Designing an antibody against a YlxR family protein

The target is a YlxR family protein from Chloroflexota bacteria. The site is a mostly helical surface, with a neighbouring piece of loop and strand.

Target sequence: MTRSTAKSKKSKRKPRHVPKRTCVGCRRVDEKRALIRVVRRPDGVFVDPTGKMPGRGAYLHDDPACWERGLQGALARALKTELTTEDQQRLQTFAATLKAHPAEEPDA

Starting antibody Fv: VH: EVTLKESGPALVKPTQTLTLTCTFSGFSFKKDMASVGWIRQPPGKALEWLANIYALDSKVYNPSLKNRLTISKDTSKNQVVLTMTNMDPVDTATYYCARNNYLGIKVWGQGTMVTVSS VL: DIQMTQSPSSLSASVGDRVTITCLASEDIGDYLAWYQQKPGKAPKLLIYAADSLESGVPSRFSGSGSGTDYTLTISSLQPEDFATYYCQQVFGVVWTFGGGTKVEIK

All structures and binding changes here come from computation, not laboratory measurement. Antibody residues are marked VH or VL, and unmarked residues belong to the target. Numbering runs sequentially along each chain. Each mutant is built from, and compared with, the best design so far.

1. Q: What do VH Lys30Ile and VH Leu56Val do together? A: Computed binding drops sharply. VH Leu56 in CDR-H2 had rested against Glu68 and Ala95, while VH Lys30 in CDR-H1 only grazed Gln92. The mutant cannot be placed reliably, so shortening the leucine is only a possible cause.

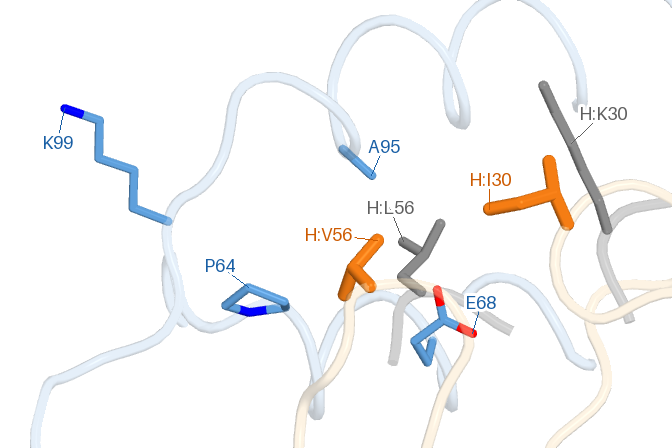
VH Leu56Val and VH Lys30Ile near Glu68 and Ala95, with old side chains gray, new ones orange and target residues blue. Each close-up shows one of several predicted models, with close polar atoms joined by dashes; only those that persist from model to model count as bonds in the text.

2. Q: How about VH Leu56Phe with VL Val94Leu? A: The modelled interaction gets stronger, and both are carried forward. VH Phe56 keeps Glu68 and trades Ala95 for Gln92. In CDR-L3, the longer VL Leu94 reaches Ala65 as well as Cys26. Added packing may explain the gain, but this mutant cannot apportion the credit.

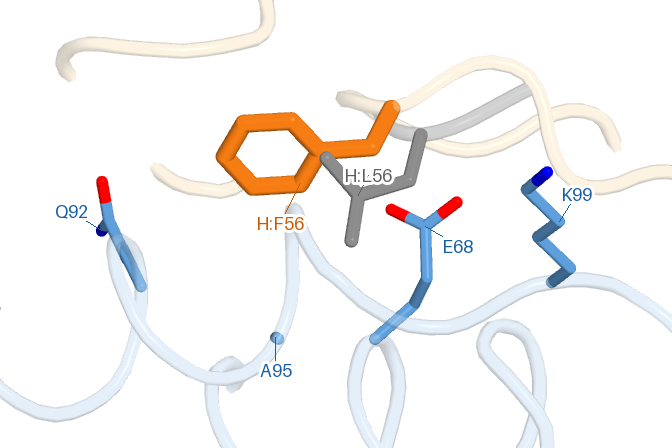
VH Leu56Phe beside Glu68, Gln92 and Ala95.

3. Q: What happens with VH Asn101Leu in CDR-H3? A: Computed binding goes down. Either side chain only brushes Gln72, but neighbouring VH Tyr102 loses its backbone hydrogen bond to Gln72 and its contact with Arg77. The asparagine may help shape the loop.

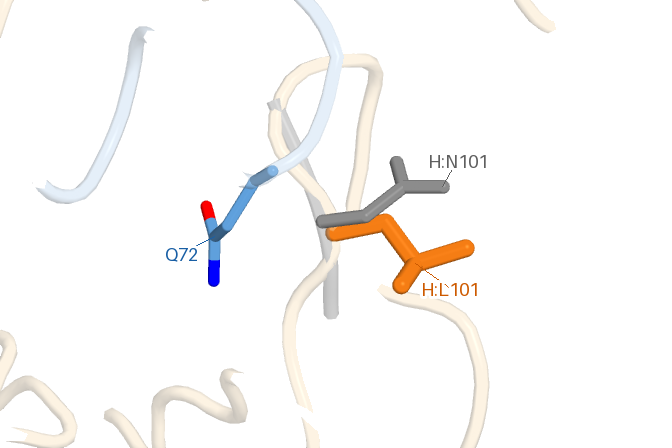
VH Asn101Leu beside Gln72.

4. Q: What does VH Tyr54Phe do in CDR-H2? A: Computed binding holds about level, and tyrosine stays. Both rings lie against Glu68 and Gln72, suggesting that the hydroxyl contributes little.

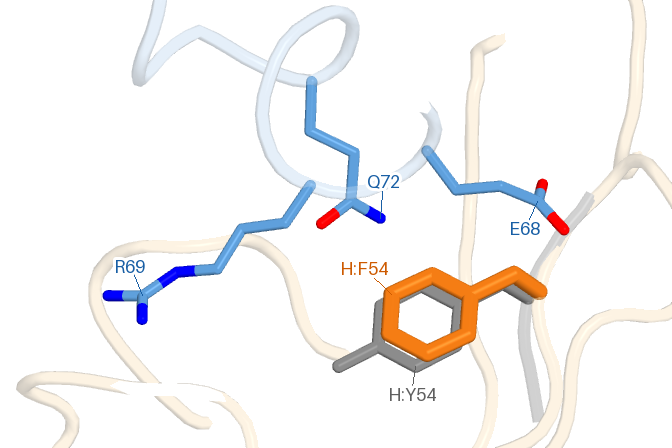
VH Tyr54Phe with Glu68, Arg69 and Gln72.

5. Q: How does VH Tyr102Glu fare in CDR-H3? A: The modelled interaction is essentially unchanged, so the substitution is not kept. The tyrosine lay across Arg69, Gln72, Gly73, Ala74 and Arg77. Glutamate retains only Gly73 packing and a backbone hydrogen bond to Gln72. The pose shifts, and new contacts, including a salt bridge from VL Glu27 to target Arg28, may compensate.

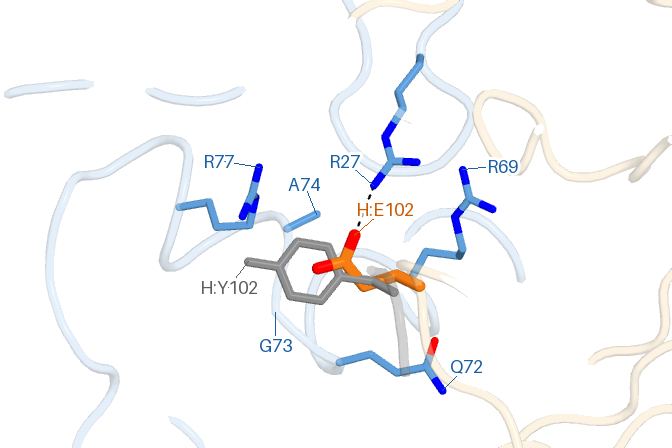
VH Tyr102Glu among Arg27, Arg69, Gln72, Gly73 and Arg77.

6. Q: And VH Tyr102Asp? A: Computed binding goes up, making this the best design so far. Aspartate gives up much of the ring's packing but forms salt bridges with Arg27 and Arg77, while VH Leu103 also meets Arg77. The longer glutamate made neither bridge, so placement of the charge seems to matter.

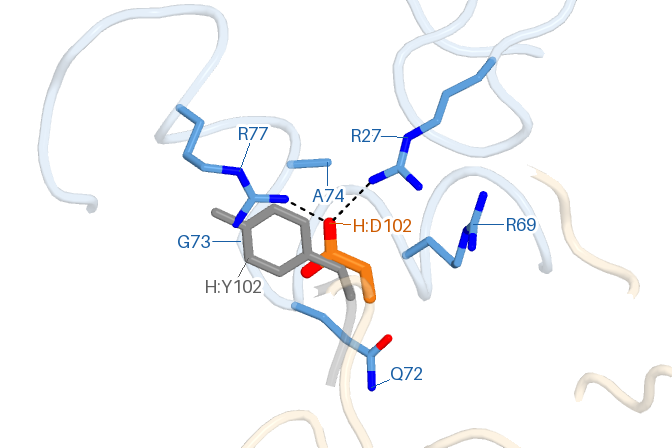
VH Tyr102Asp among Arg27, Arg69, Gln72 and Arg77.

7. Q: What comes of VH Phe56Glu? A: The modelled interaction gets much weaker, with no dependable pose. The phenylalanine had packed against Glu68 and Gln92. An acid here would remove that nonpolar surface and plausibly repel Glu68.

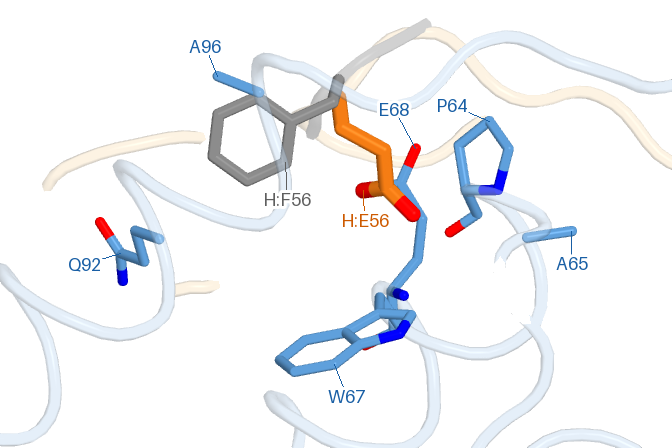
VH Phe56Glu overlaid on the earlier design's pose, near Glu68 and Gln92.

8. Q: What about VL Val95Ser and VL Trp96Phe in CDR-L3? A: Computed binding falls steeply. VL position 95 has no lasting target contact either way, and VL Phe96 packs against Arg69, which the tryptophan only skimmed. However, VH Met33, VH Phe56 and VH Ser58 all lose contacts. The original pair may support the arrangement of the two chains.

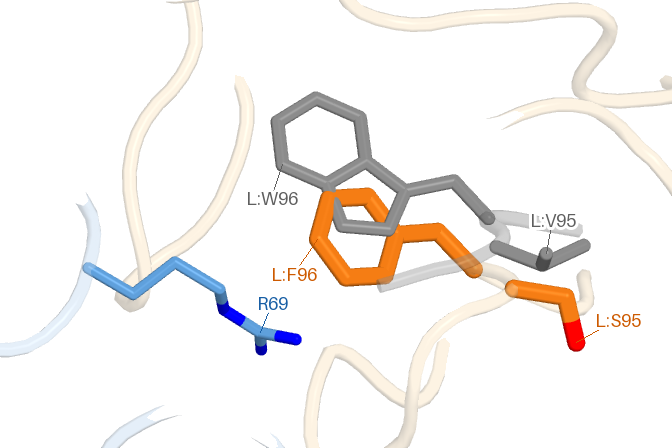
VL Trp96Phe and VL Val95Ser with Arg69.

9. Q: What does VH Lys30Leu change? A: Computed binding stays about the same, and lysine remains. Both residues hardly reach Gln92. This tolerance hints that VH Leu56Val was the costlier part of the first mutant, although isoleucine need not behave like leucine.

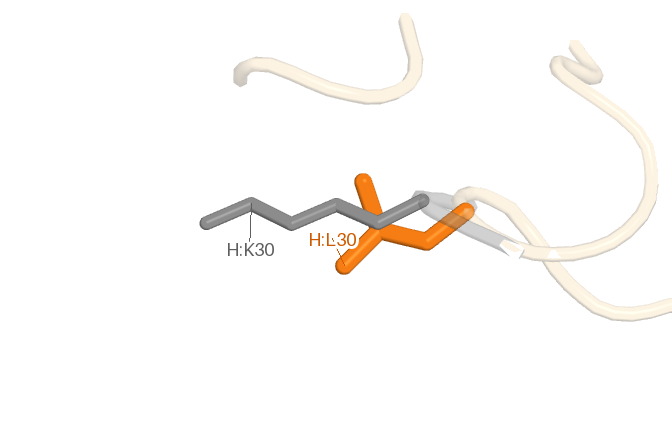
VH Lys30Leu, with no target residue close enough to draw.

10. Q: How do VH Ser35Asp and VH Phe56Thr fare? A: The modelled interaction weakens greatly, and the pose is uncertain. VH Ser35 in CDR-H1 had hydrogen-bonded to Gln72, and VH Phe56 had covered Glu68 and Gln92. Either the added charge or the smaller, branched threonine could be responsible.

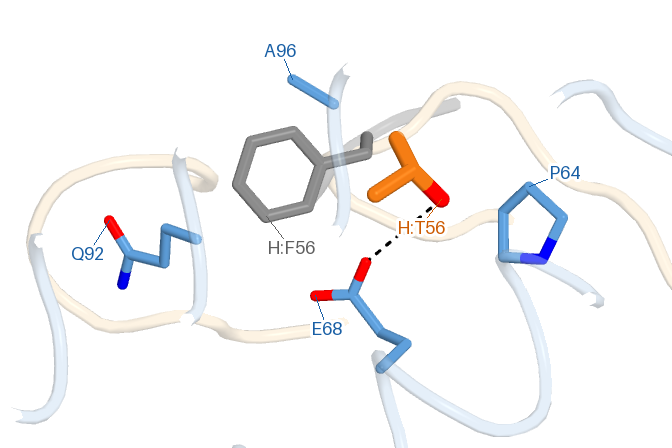
VH Phe56Thr near Pro64, Glu68 and Gln92.

11. Q: What follows from VH Asp57Glu with VL Val91Ser? A: Computed binding goes down. VH position 57 loses its backbone hydrogen bond to Glu68, and VL position 91 loses its own to Arg27. The salt bridge from VH Asp102 to Arg27 also disappears. New hydrogen bonds to Ala74 and Arg77 apparently do not make up the difference.

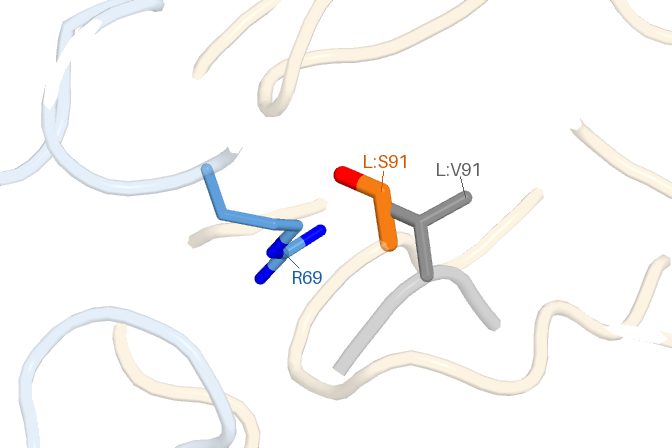
VL Val91Ser beside Arg69.

12. Q: How about VH Ala55Leu and VH Asp57Pro in CDR-H2? A: The modelled interaction holds steady, and neither is kept. VH Leu55 preserves the backbone hydrogen bond to Glu68, VH Pro57 loses its own, and VH Phe56 gains Ala95. The bond at VH position 57 thus looks dispensable, pointing tentatively to the VL substitution in the previous mutant.

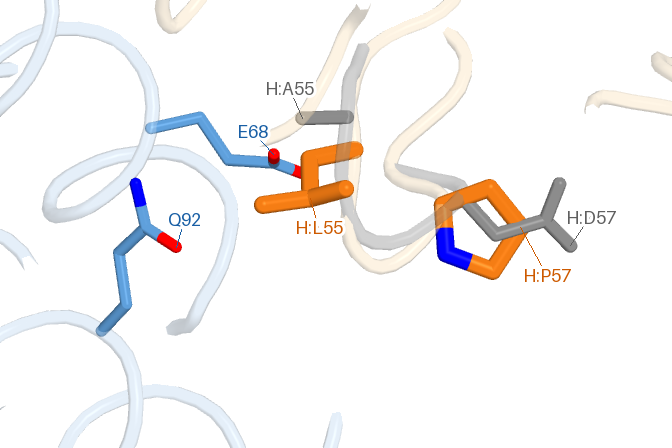
VH Ala55Leu and VH Asp57Pro with Glu68 and Gln92.

13. Q: What do VH Tyr54Arg and VH Ser58Phe do? A: Computed binding goes far down, leaving no trustworthy pose. The tyrosine had lain against Glu68, Arg69 and Gln72, and the serine had hydrogen-bonded to Ala65 and Glu68. Arginine might repel Arg69, and phenylalanine has no hydroxyl to stand in for the serine's.

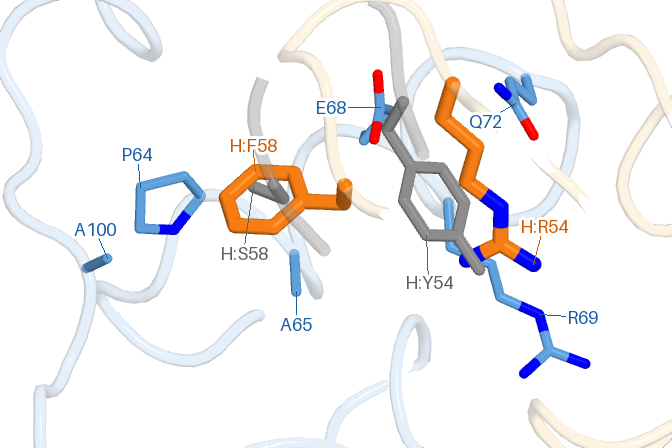
VH Ser58Phe and VH Tyr54Arg near Ala65, Glu68, Arg69 and Gln72.

14. Q: What happens with VH Ser58Tyr and VL Tyr32Gln? A: The modelled interaction gets weaker. VH Tyr58 still touches Ala65 and Glu68 but lacks the serine's side-chain hydrogen bonds. In CDR-L1, VL Gln32 keeps the packing against Arg27 and adds a hydrogen bond, while VL Phe92 loses one there. Losing the serine is a plausible cause, though it is not tested alone.

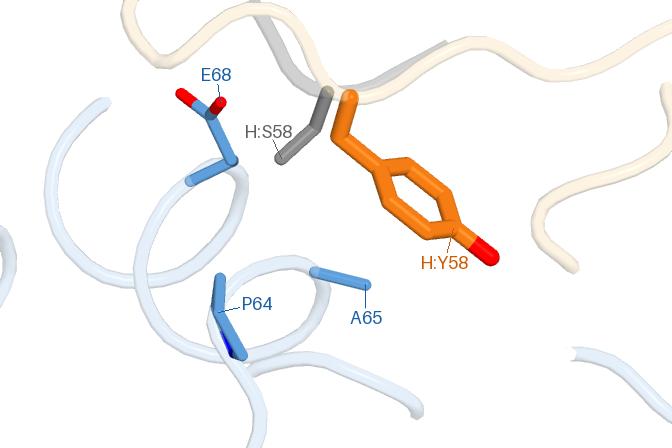
VH Ser58Tyr beside Pro64, Ala65 and Glu68.

15. Q: What does VH Asp102Asn do? A: Computed binding drops a long way. Asparagine is similar in size but neutral, and the salt bridges to Arg27 and Arg77 give way to packing against Gln72 and Gly73. Since neutral tyrosine was tolerated, this position appears to need either negative charge or a broad packing surface.

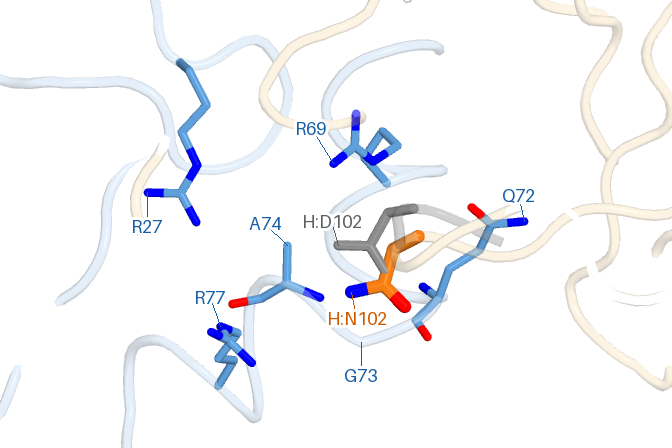
VH Asp102Asn among Arg27, Gln72, Gly73 and Arg77.

16. Q: What about VH Tyr54Asn with VH Asn101His? A: The modelled interaction becomes far weaker. VH Asn54 hydrogen-bonds to the Pro64 backbone but gives up Arg69 and Gln72, while VH position 101 still only brushes Gln72. The pose shifts, and VH Met33 loses packing against Glu68, Leu71 and Gln72. The missing ring, an altered CDR-H3, or both may be to blame.

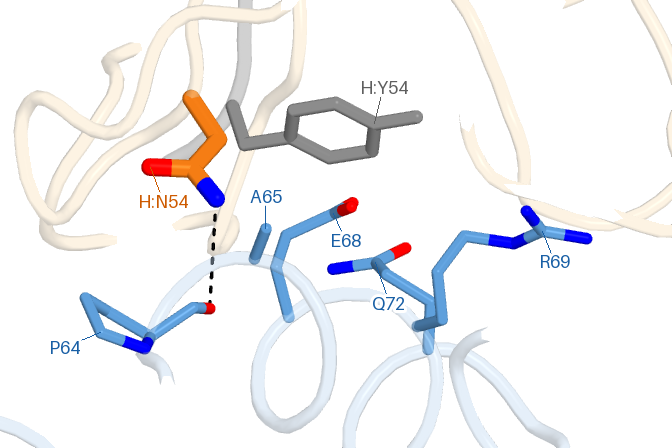
VH Tyr54Asn near Pro64, Glu68, Arg69 and Gln72.

17. Q: How does VH Phe56Leu, a return to the starting residue, fare? A: Computed binding goes up, and leucine is carried forward. It keeps the Glu68 contacts and meets Ala95 in place of Gln92, perhaps a better fit. This suggests that VL Val94Leu drove the second mutant's gain, although VH position 102 has changed since then.

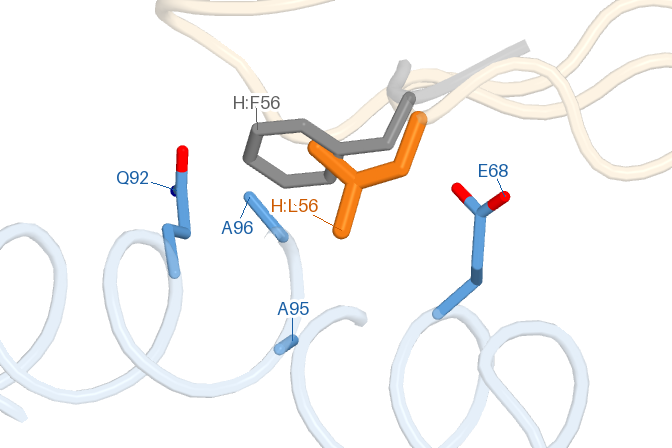
VH Phe56Leu beside Glu68, Gln92 and Ala95.

18. Q: What comes of VL Tyr32Asp with VL Val91Asp? A: The modelled interaction gets weaker. VL Asp32 replaces ring packing with a salt bridge to Arg27, but VH Asp102 loses its bridge to that arginine. Backbone hydrogen bonds from VL positions 91 and 92 to Arg27 also go. The acids may be competing for one partner.

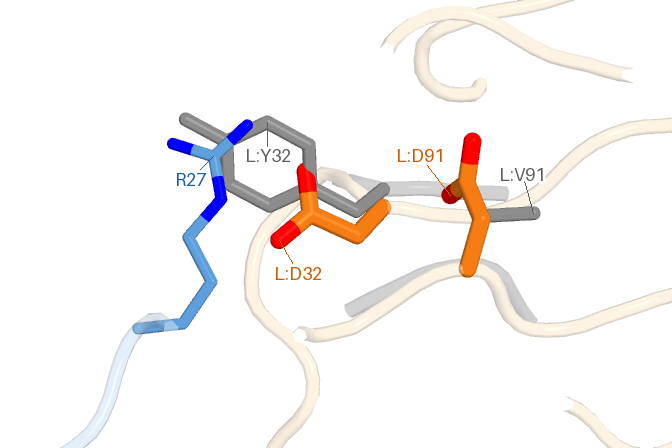
VL Val91Asp and VL Tyr32Asp with Arg27.

The best design overall is mutant 17, which differs from the start by VH Tyr102Asp and VL Val94Leu. Its predicted binding is far stronger than the start's, and its interface is modelled with confidence.

Final sequence: VH: EVTLKESGPALVKPTQTLTLTCTFSGFSFKKDMASVGWIRQPPGKALEWLANIYALDSKVYNPSLKNRLTISKDTSKNQVVLTMTNMDPVDTATYYCARNNDLGIKVWGQGTMVTVSS VL: DIQMTQSPSSLSASVGDRVTITCLASEDIGDYLAWYQQKPGKAPKLLIYAADSLESGVPSRFSGSGSGTDYTLTISSLQPEDFATYYCQQVFGLVWTFGGGTKVEIK

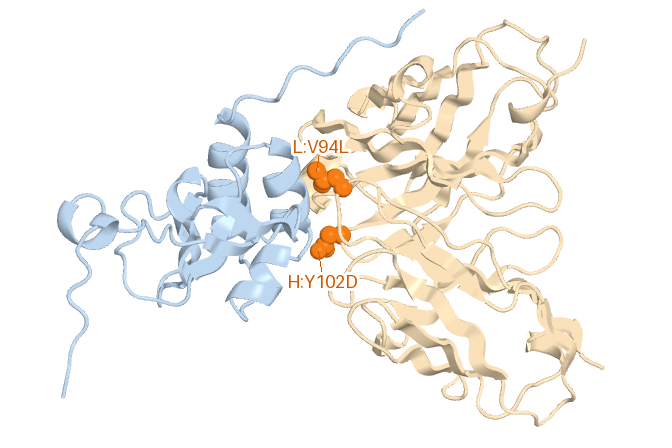
The whole final complex, with the target pale blue, the antibody pale orange and side chains that differ from the start as orange spheres.

So what does this target want? At its basic patch, the predictions favor a short acid, VH Asp102, bridging Arg27 and Arg77. The backbone of VL residues 91 to 93 holds Arg27 and Arg69, with VL Tyr32 alongside. Leucine is favored at VH position 56, against Glu68 and Ala95, and probably at VL position 94, against Cys26 and Arg69.

Around Glu68 and Gln72, the predictions favor keeping a ring at VH position 54 and small hydrogen-bonding serines at VH positions 35 and 58, though that evidence comes mostly from paired substitutions. VH Met33 supplies nonpolar packing there but is never varied.

They argue against an acid or a short branched residue at VH position 56, a small neutral amide at VH position 102, and extra acids crowding Arg27. They also favor leaving VH Asn101 and the pair VL Val95 and VL Trp96 in place, since residues that scarcely meet the target may still position those that do.